# Fitting a helical minibinder to a halobacterial cupin

This site on a cupin from Halobacteria poses a mixed chemical problem. Acidic loops and exposed backbone lie beside aliphatic side chains, so a partner must cover hydrophobic surface while compensating polar groups for the water they lose.

Target sequence: MEHISIDNIESTPYDDLHTDRRDLAAPLGTDHLAITHYVLESGERFSGSVHAHMDQEEVFVVLEGEVTFEVVRVDGEHDEQDEQNGLDEHDEYDEQDERDETDGVELTVAEREAIRFAPGEFQSGRNDGDERVVALALGAPRDSDDVRITRIPVLDDRDVSCPDCDHDHLRIGREGEAELICPECGTGVEIAE

The binder has 63 residues, with two helices joined by a loop.

Starting sequence: MYTKAELLALYRRVFREQKGSFDEEVDRIKELDPGISPQEARAEALFNIFMRLAAAVKRVEEQ

Structure prediction before any mutation:
Amino acid sequence: MEHISIDNIESTPYDDLHTDRRDLAAPLGTDHLAITHYVLESGERFSGSVHAHMDQEEVFVVLEGEVTFEVVRVDGEHDEQDEQNGLDEHDEYDEQDERDETDGVELTVAEREAIRFAPGEFQSGRNDGDERVVALALGAPRDSDDVRITRIPVLDDRDVSCPDCDHDHLRIGREGEAELICPECGTGVEIAE
Amino acid sequence: MYTKAELLALYRRVFREQKGSFDEEVDRIKELDPGISPQEARAEALFNIFMRLAAAVKRVEEQ
Repeated sequence: MEHISIDNIESTPYDDLHTDRRDLAAPLGTDHLAITHYVLESGERFSGSVHAHMDQEEVFVVLEGEVTFEVVRVDGEHDEQDEQNGLDEHDEYDEQDERDETDGVELTVAEREAIRFAPGEFQSGRNDGDERVVALALGAPRDSDDVRITRIPVLDDRDVSCPDCDHDHLRIGREGEAELICPECGTGVEIAE
Repeated sequence: MYTKAELLALYRRVFREQKGSFDEEVDRIKELDPGISPQEARAEALFNIFMRLAAAVKRVEEQ
């Protein structure tokens, strides 16, 4: 049994890019849960990319404020709940508005709400409001070994794709690999490319 | 007199020339958080690099 106070956990700033981020999993000694406490000031983000954990589910619990999440579908997949059933009575405008490959759905998760991302769901959360956000991020299993990125909002909303085969996301490389790896063809990509 | 696109190209070239910059950021994160997994450290390093590059571009554009 381990007992901690969040206020006594040192914030782990990564070069002052986050205002307040505290790892709770290490001092609690959790075996199966990643747990992080965040305070996001206006305009701050949980992450610098639209990303997915292919081997970890993730839950955000919003304690104060509200978060805007961008949720992106890659590979042009449609929602399976909206399986194509031959209902193409939609106007031509809907056909011309095929933005699901290039942009995601945004939704708000407010105080006392939570959102779960299944393994493989691409997301990025940010504080678009004027008030601070306080949130918990939980992940299981505790470590993620397969992280993918598809877009970098903070770099002019740049798409991340394979230069050789046009696959619409890249995996973060493991030790001994290039910085980014195409999961389809294995091409290595360096950040400055 | 750099445009935004030219500044990004400059930063891309600098990162390419300083290949160890990513590995150094990974090592720095592991020092700050010894319990972090190897792959999580690499993910956080990459996100930090994106944020620092974005901040640098913003500073040049504003002044």

Every structure and effect on binding described here comes from computation, not experiment. Each variant is compared with the parent sequence, the best design so far. Edited residues belong to the binder, and their contact partners to the target.

## Phe22Lys/Phe50Tyr

Phe22, in the first helix, rests against Glu179, while Phe50, in the second, meets Ile149, Ile152 and Leu155. Predicted binding is essentially unchanged, and the parent sequence stays. Lys22 forms salt bridges with Glu179 and Glu190, and Tyr50 hydrogen-bonds to Glu179 while remaining among hydrophobic neighbors. Desolvation may offset the polar gains.

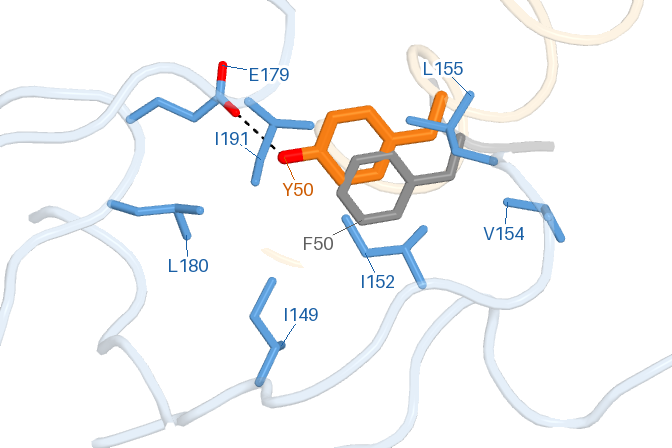
Phe50Tyr is shown with the old side chain gray, the new one orange, and target residues, including Ile152, Leu155 and Glu179, blue. In every panel, a dashed line is a polar contact in that particular model; the text follows the consensus of the predictions, so the two can differ.

## Lys30His/Arg42Ala

Lys30, in the first helix, pairs with Glu175, and Arg42, in the second, hydrogen-bonds to the backbone of Gly173 and Arg174. The variant is predicted to bind much more weakly. It cannot be placed reliably, plausibly because both attachments to this loop are disrupted.

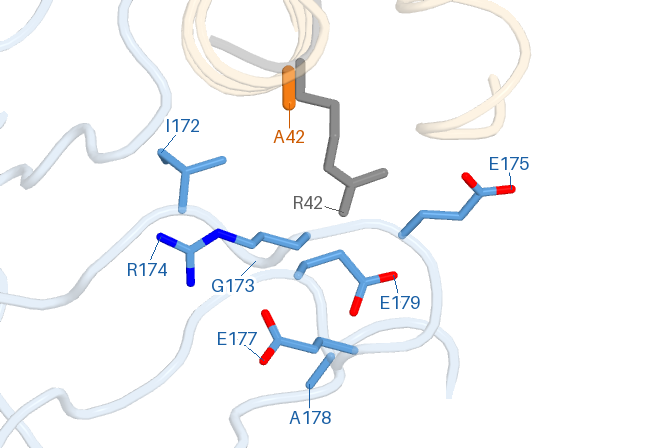
Arg42Ala beside target Gly173, Arg174 and Glu175.

## Lys19Met/Phe22Ile/Arg42Leu

Lys19 has no lasting partner, Phe22 touches Glu179, and Arg42 holds the Gly173 loop. This is a far poorer predicted binder, with an uncertain orientation. Leucine's side chain cannot donate arginine's hydrogen bonds, a likely contributor.

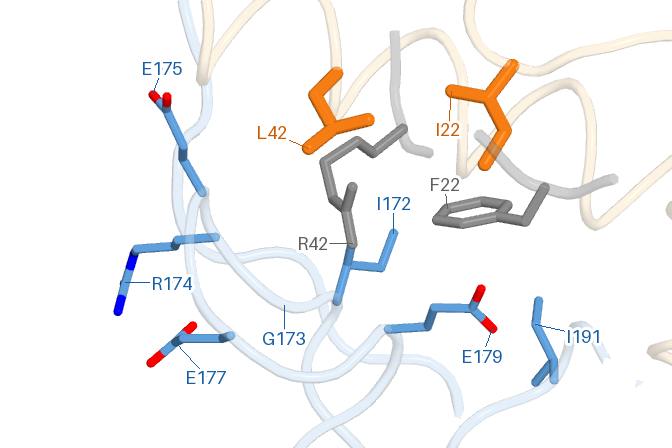
Arg42Leu and Phe22Ile near target Gly173, Arg174 and Glu179.

## Ser37Tyr/Gln39Lys

Ser37, in the connecting loop, touches Asp143. Gln39, early in the second helix, contacts Asp145 and bonds to the Ile172 backbone. The edits are predicted to weaken binding. No dependable complex emerges to show why, although tyrosine might crowd the loop.

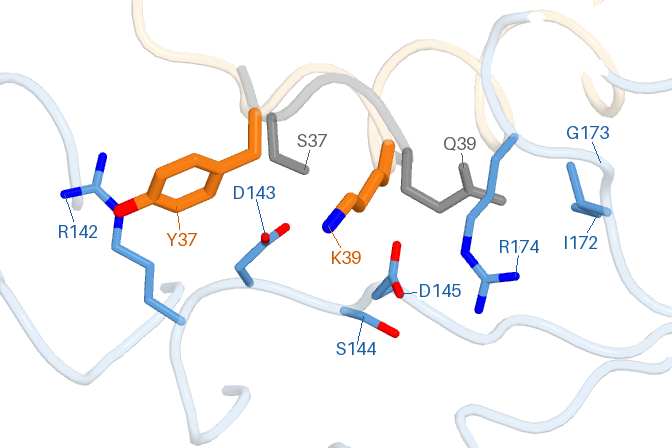
Gln39Lys and Ser37Tyr near target Asp143, Asp145 and Ile172.

## Arg12Phe/Arg42Ala/Phe50Ala

Arg12 touches Ala192, Arg42 grips loop backbone, and Phe50 covers the aliphatic patch around Ile152. Much weaker binding is predicted, without a credible binding mode. The two alanines probably sacrifice polar and hydrophobic anchors together.

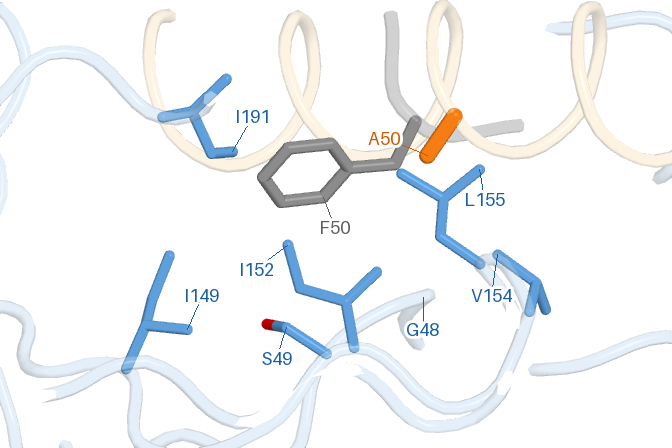
Phe50Ala beside target Ile149, Ile152 and Leu155.

## Lys19Ala/Phe47Leu

Lys19 lacks a steady contact, whereas Phe47, midway along the second helix, lies against target Ser47 and Ser49. The result is a poorer predicted binder. Leu47 keeps only Ser49, suggesting insufficient reach along this loop.

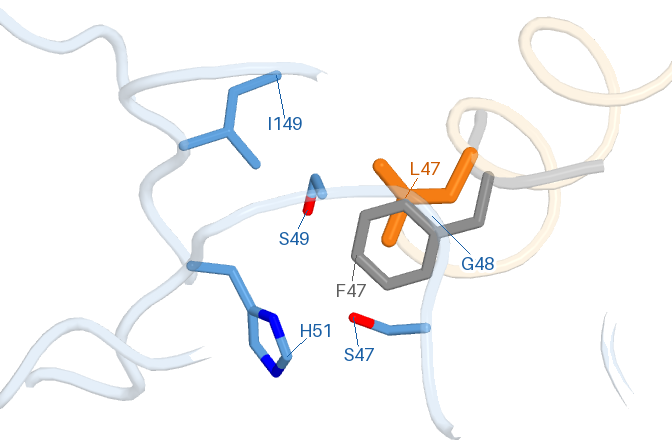
Phe47Leu beside target Ser47, Gly48 and Ser49.

## Arg12Met/Phe47Thr

Arg12 lies on Ala192, and Phe47 on the two serines. This pair of edits is predicted to weaken binding. Met12 only grazes Leu155 and Arg158, and Thr47 touches Leu17 instead of the serines. Threonine may be too short, though either edit could be responsible.

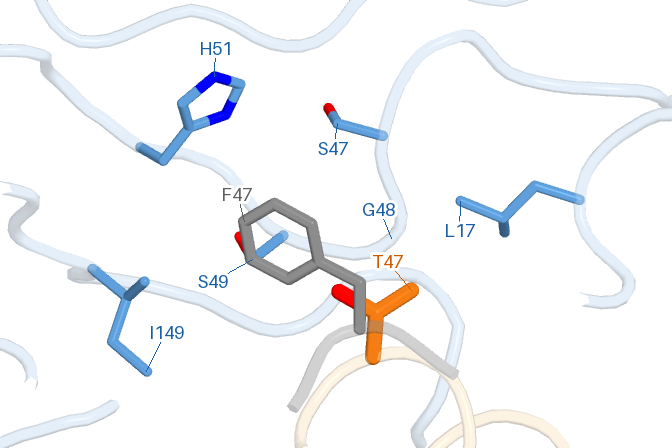
Phe47Thr with target Leu17, Ser47 and Ser49.

## Gln39Ile/Phe47Gln

Gln39 meets Asp145 and the Ile172 backbone, while Phe47 faces the serine loop. The variant is predicted to bind more tightly and becomes the parent sequence.

Ile39 gives up a hydrogen bond but nestles among Asp145, Val147, Ile172 and Arg174. Gln47 touches target Ser47 and bonds to the Gly48 backbone. Each appears suited to its surroundings: a branched hydrocarbon joins aliphatic neighbors, and a flexible amide reaches a polar loop. Their separate contributions are unresolved.

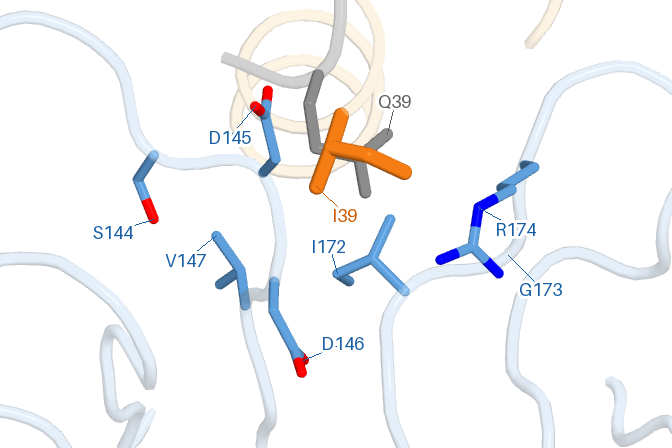
Gln39Ile among target Asp145, Val147, Ile172 and Arg174.

## Arg28Val/Ile39Gln

Arg28, in the first helix, bonds to the Tyr14 backbone, and Ile39 sits against Val147 and Ile172. Predicted binding weakens. Gln39 recovers its backbone bond but lacks the Val147 contact, while Val28 finds no steady partner. Either loss could matter.

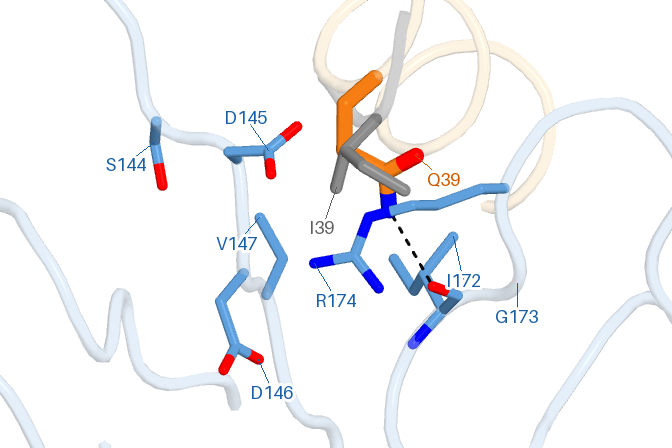
Ile39Gln beside target Asp145, Val147 and Ile172.

## Phe15Arg/Arg16Lys/Arg42Asp

In the first helix, Phe15 covers Ile191 and Ala192, and Arg16 brushes Ala192. Arg42 bonds to the backbone of Gly173, Arg174 and Glu177. The variant is a far poorer predicted binder and has no well-defined placement. Aspartate probably contributes by replacing hydrogen-bond donors with negative charge beside an acidic loop.

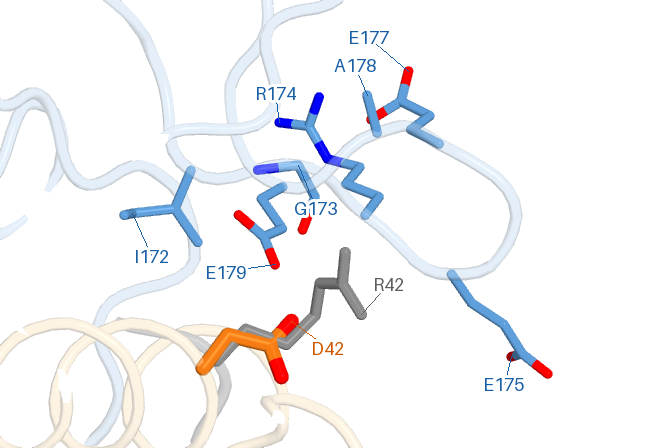
Arg42Asp near target Gly173, Arg174 and Glu177.

## Tyr11Phe/Ala43Pro/Phe50Glu

Tyr11 contacts Leu155 and Asp156, Ala43 meets Val147 and Ile172, and Phe50 occupies the aliphatic patch. Together the edits are predicted to weaken binding greatly, and the modelled complex is unreliable. Proline may distort the second helix, and burying glutamate among hydrocarbons is likely costly.

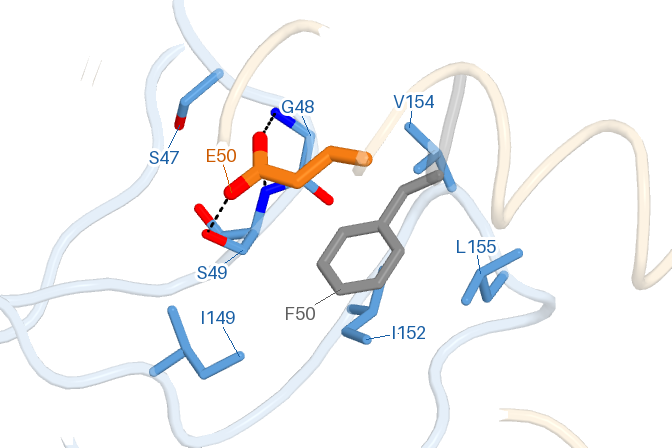
Phe50Glu beside target Ile149, Ile152 and Leu155.

## Phe15Met/Phe50Leu/Met51Lys

Phe15 contacts Ile191 and Ala192, Phe50 spans Ile149, Ile152, Leu155 and Ile191, and Met51 touches Val154. This combination is predicted to bind more weakly. Met15 disengages, Leu50 retains only Ile152, and Lys51 lies against Leu17. Reduced hydrophobic coverage is the likely cause.

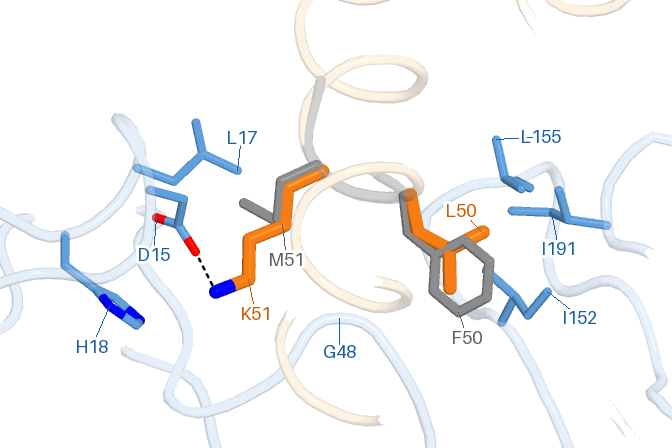
Phe50Leu and Met51Lys with target Leu17, Ile152 and Leu155.

## Phe15Pro/Ala43Asp

Phe15 rests on Ile191 and Ala192, and Ala43 on Val147 and Ile172. Predicted binding is about the same, so the parent sequence is retained. Pro15 has no steady partner, and Asp43 keeps only Ile172. Binder Tyr2 gains contact with Asp156, but the contacts do not readily explain this tolerance.

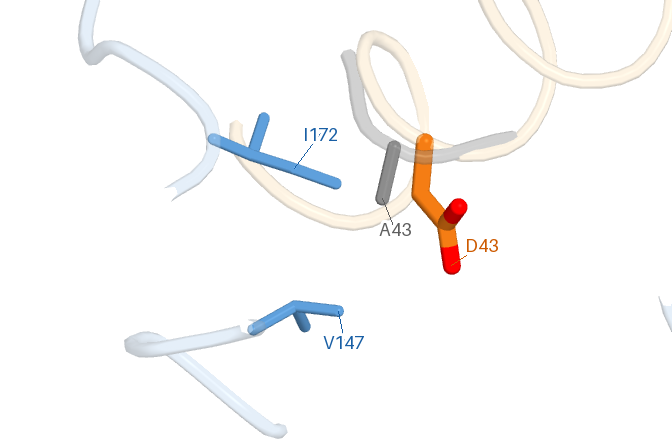
Ala43Asp beside target Val147 and Ile172.

## Asp33Tyr/Ala54Met

Asp33, in the connecting loop, hydrogen-bonds to Tyr14 near the like-charged Asp23, and Ala54 touches Val154. The edits yield a poorer predicted binder. Tyr33 meets Thr12 and bonds to Arg21, while Met54 stays on Val154. Target Tyr14 loses contacts with binder positions 28, 33, 44 and 48, which may outweigh any relief of repulsion.

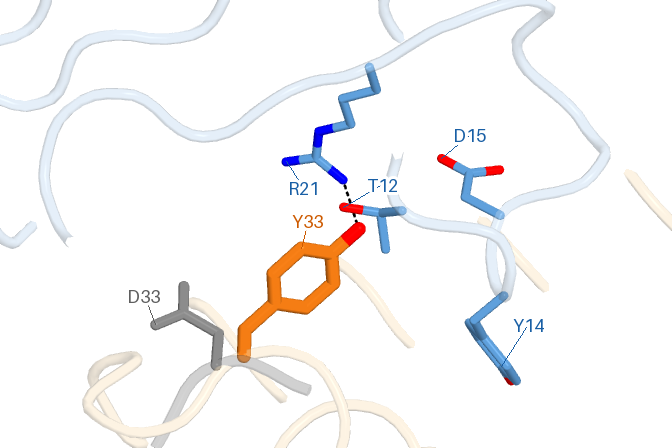
Asp33Tyr with target Thr12, Tyr14 and Arg21.

## Tyr11Arg/Phe15Tyr

Tyr11 lies against Leu155 and Asp156, and Phe15, a helical turn away, against Ile191 and Ala192. The edits are predicted to strengthen binding, and both are carried forward.

Arg11 forms a salt bridge with Asp156, Tyr15 contacts Leu155 and Ala192, and binder Lys19 now reaches the Ile191 backbone. Adding a complementary charge while preserving an aromatic ring plausibly explains the joint gain.

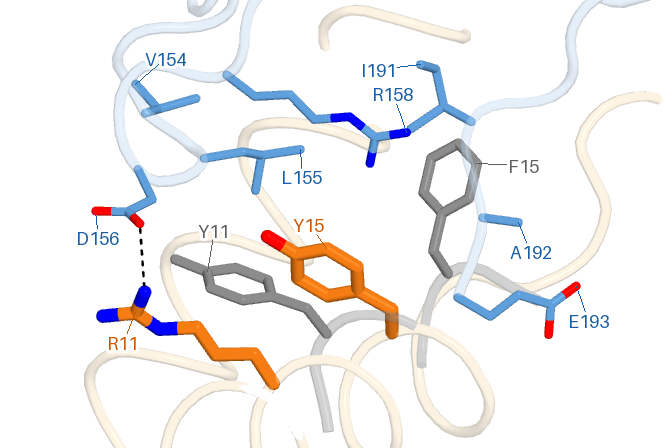
Phe15Tyr and Tyr11Arg near target Leu155, Asp156 and Ala192.

## Asn48Met/Met51Val/Leu53Met

Along the second helix, Asn48 touches target Asp15 and bonds to the Tyr14 backbone, Met51 contacts Leu17 and Val154, and Leu53 meets Leu155. The variant is a better predicted binder and replaces the parent sequence.

Met48 keeps Asp15 and Val51 keeps Leu17, while Met53 extends across Leu155, Ala192 and Glu193. Methionine's longer reach at position 53 may outweigh the lost contacts, but no variant isolates it.

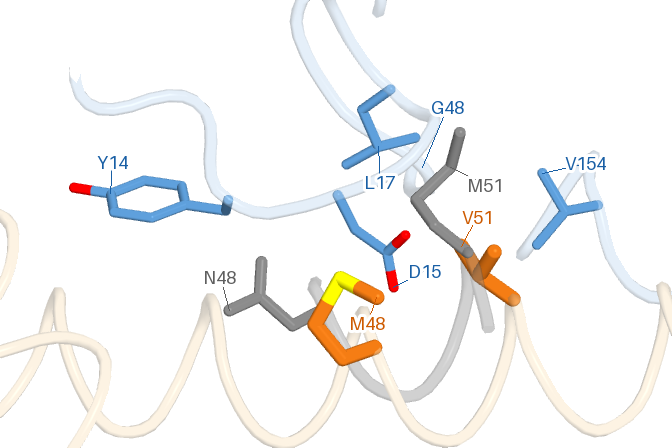
Met51Val and Asn48Met with target Tyr14, Asp15, Leu17 and Val154.

## Leu8Glu/Asp27Ala/Ala55Arg

Leu8 skims Glu193, while Asp27 and Ala55 have no persistent partners. This variant is predicted to bind more weakly. Arg55 gains a salt bridge with Asp16, but Glu8 and Ala27 make no steady contact, and binder Arg11 and Arg12 lose Glu193. Glu8 might repel that residue or compete for the arginines.

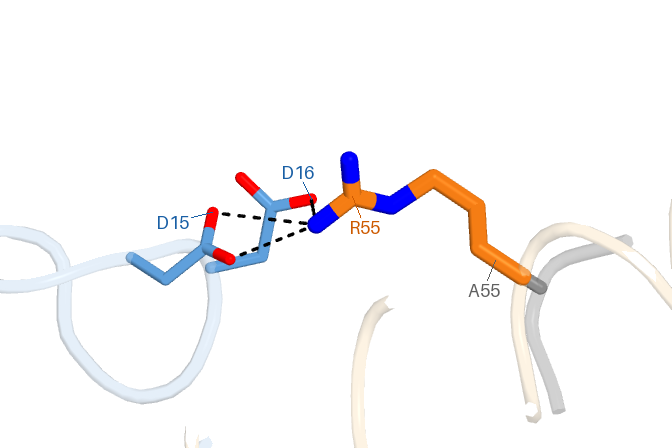
Ala55Arg beside target Asp15 and Asp16.

## What this cupin asks of a binder

The best design carries Tyr11Arg/Phe15Tyr/Gln39Ile/Phe47Gln/Asn48Met/Met51Val/Leu53Met and is predicted to bind far more tightly than the starting design.

Final sequence: MYTKAELLALRRRVYREQKGSFDEEVDRIKELDPGISPIEARAEALQMIFVRMAAAVKRVEEQ

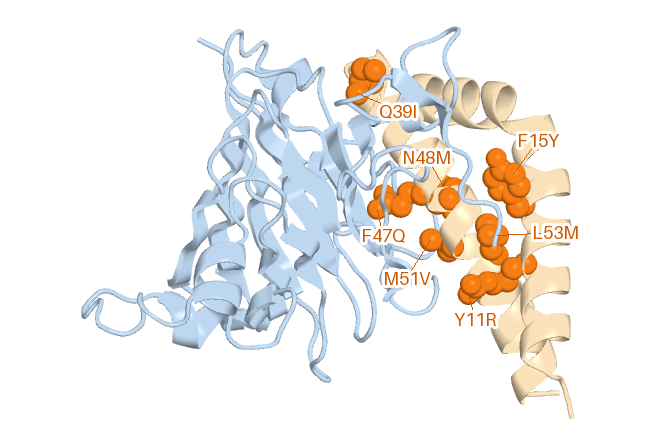
The final complex, with the target pale blue, the binder pale orange, and side chains that differ from the start as orange spheres.

Because the edits come in groups, preferences at single positions remain inferences. The predictions favor a second helix that alternates hydrophobic packing with recognition of loop backbone. Packing comes from a branched aliphatic residue at 39 against target Val147 and Ile172, an aromatic ring at 50 over Ile152 and Leu155, and a long nonpolar chain at 53. Arginine at 42 and glutamine at 47 supply hydrogen bonds to the target's Gly173 and Gly48 loops.

Elsewhere, they favor a cation at 11 facing target Asp156, tyrosine at 15 near Ala192, and hydrogen-bonding side chains at 28 and 33 around Tyr14. They disfavor combinations that remove Arg42, put small, aliphatic or acidic residues at 50, shorten position 47 to leucine or threonine, or add an acid at 8 near target Glu193.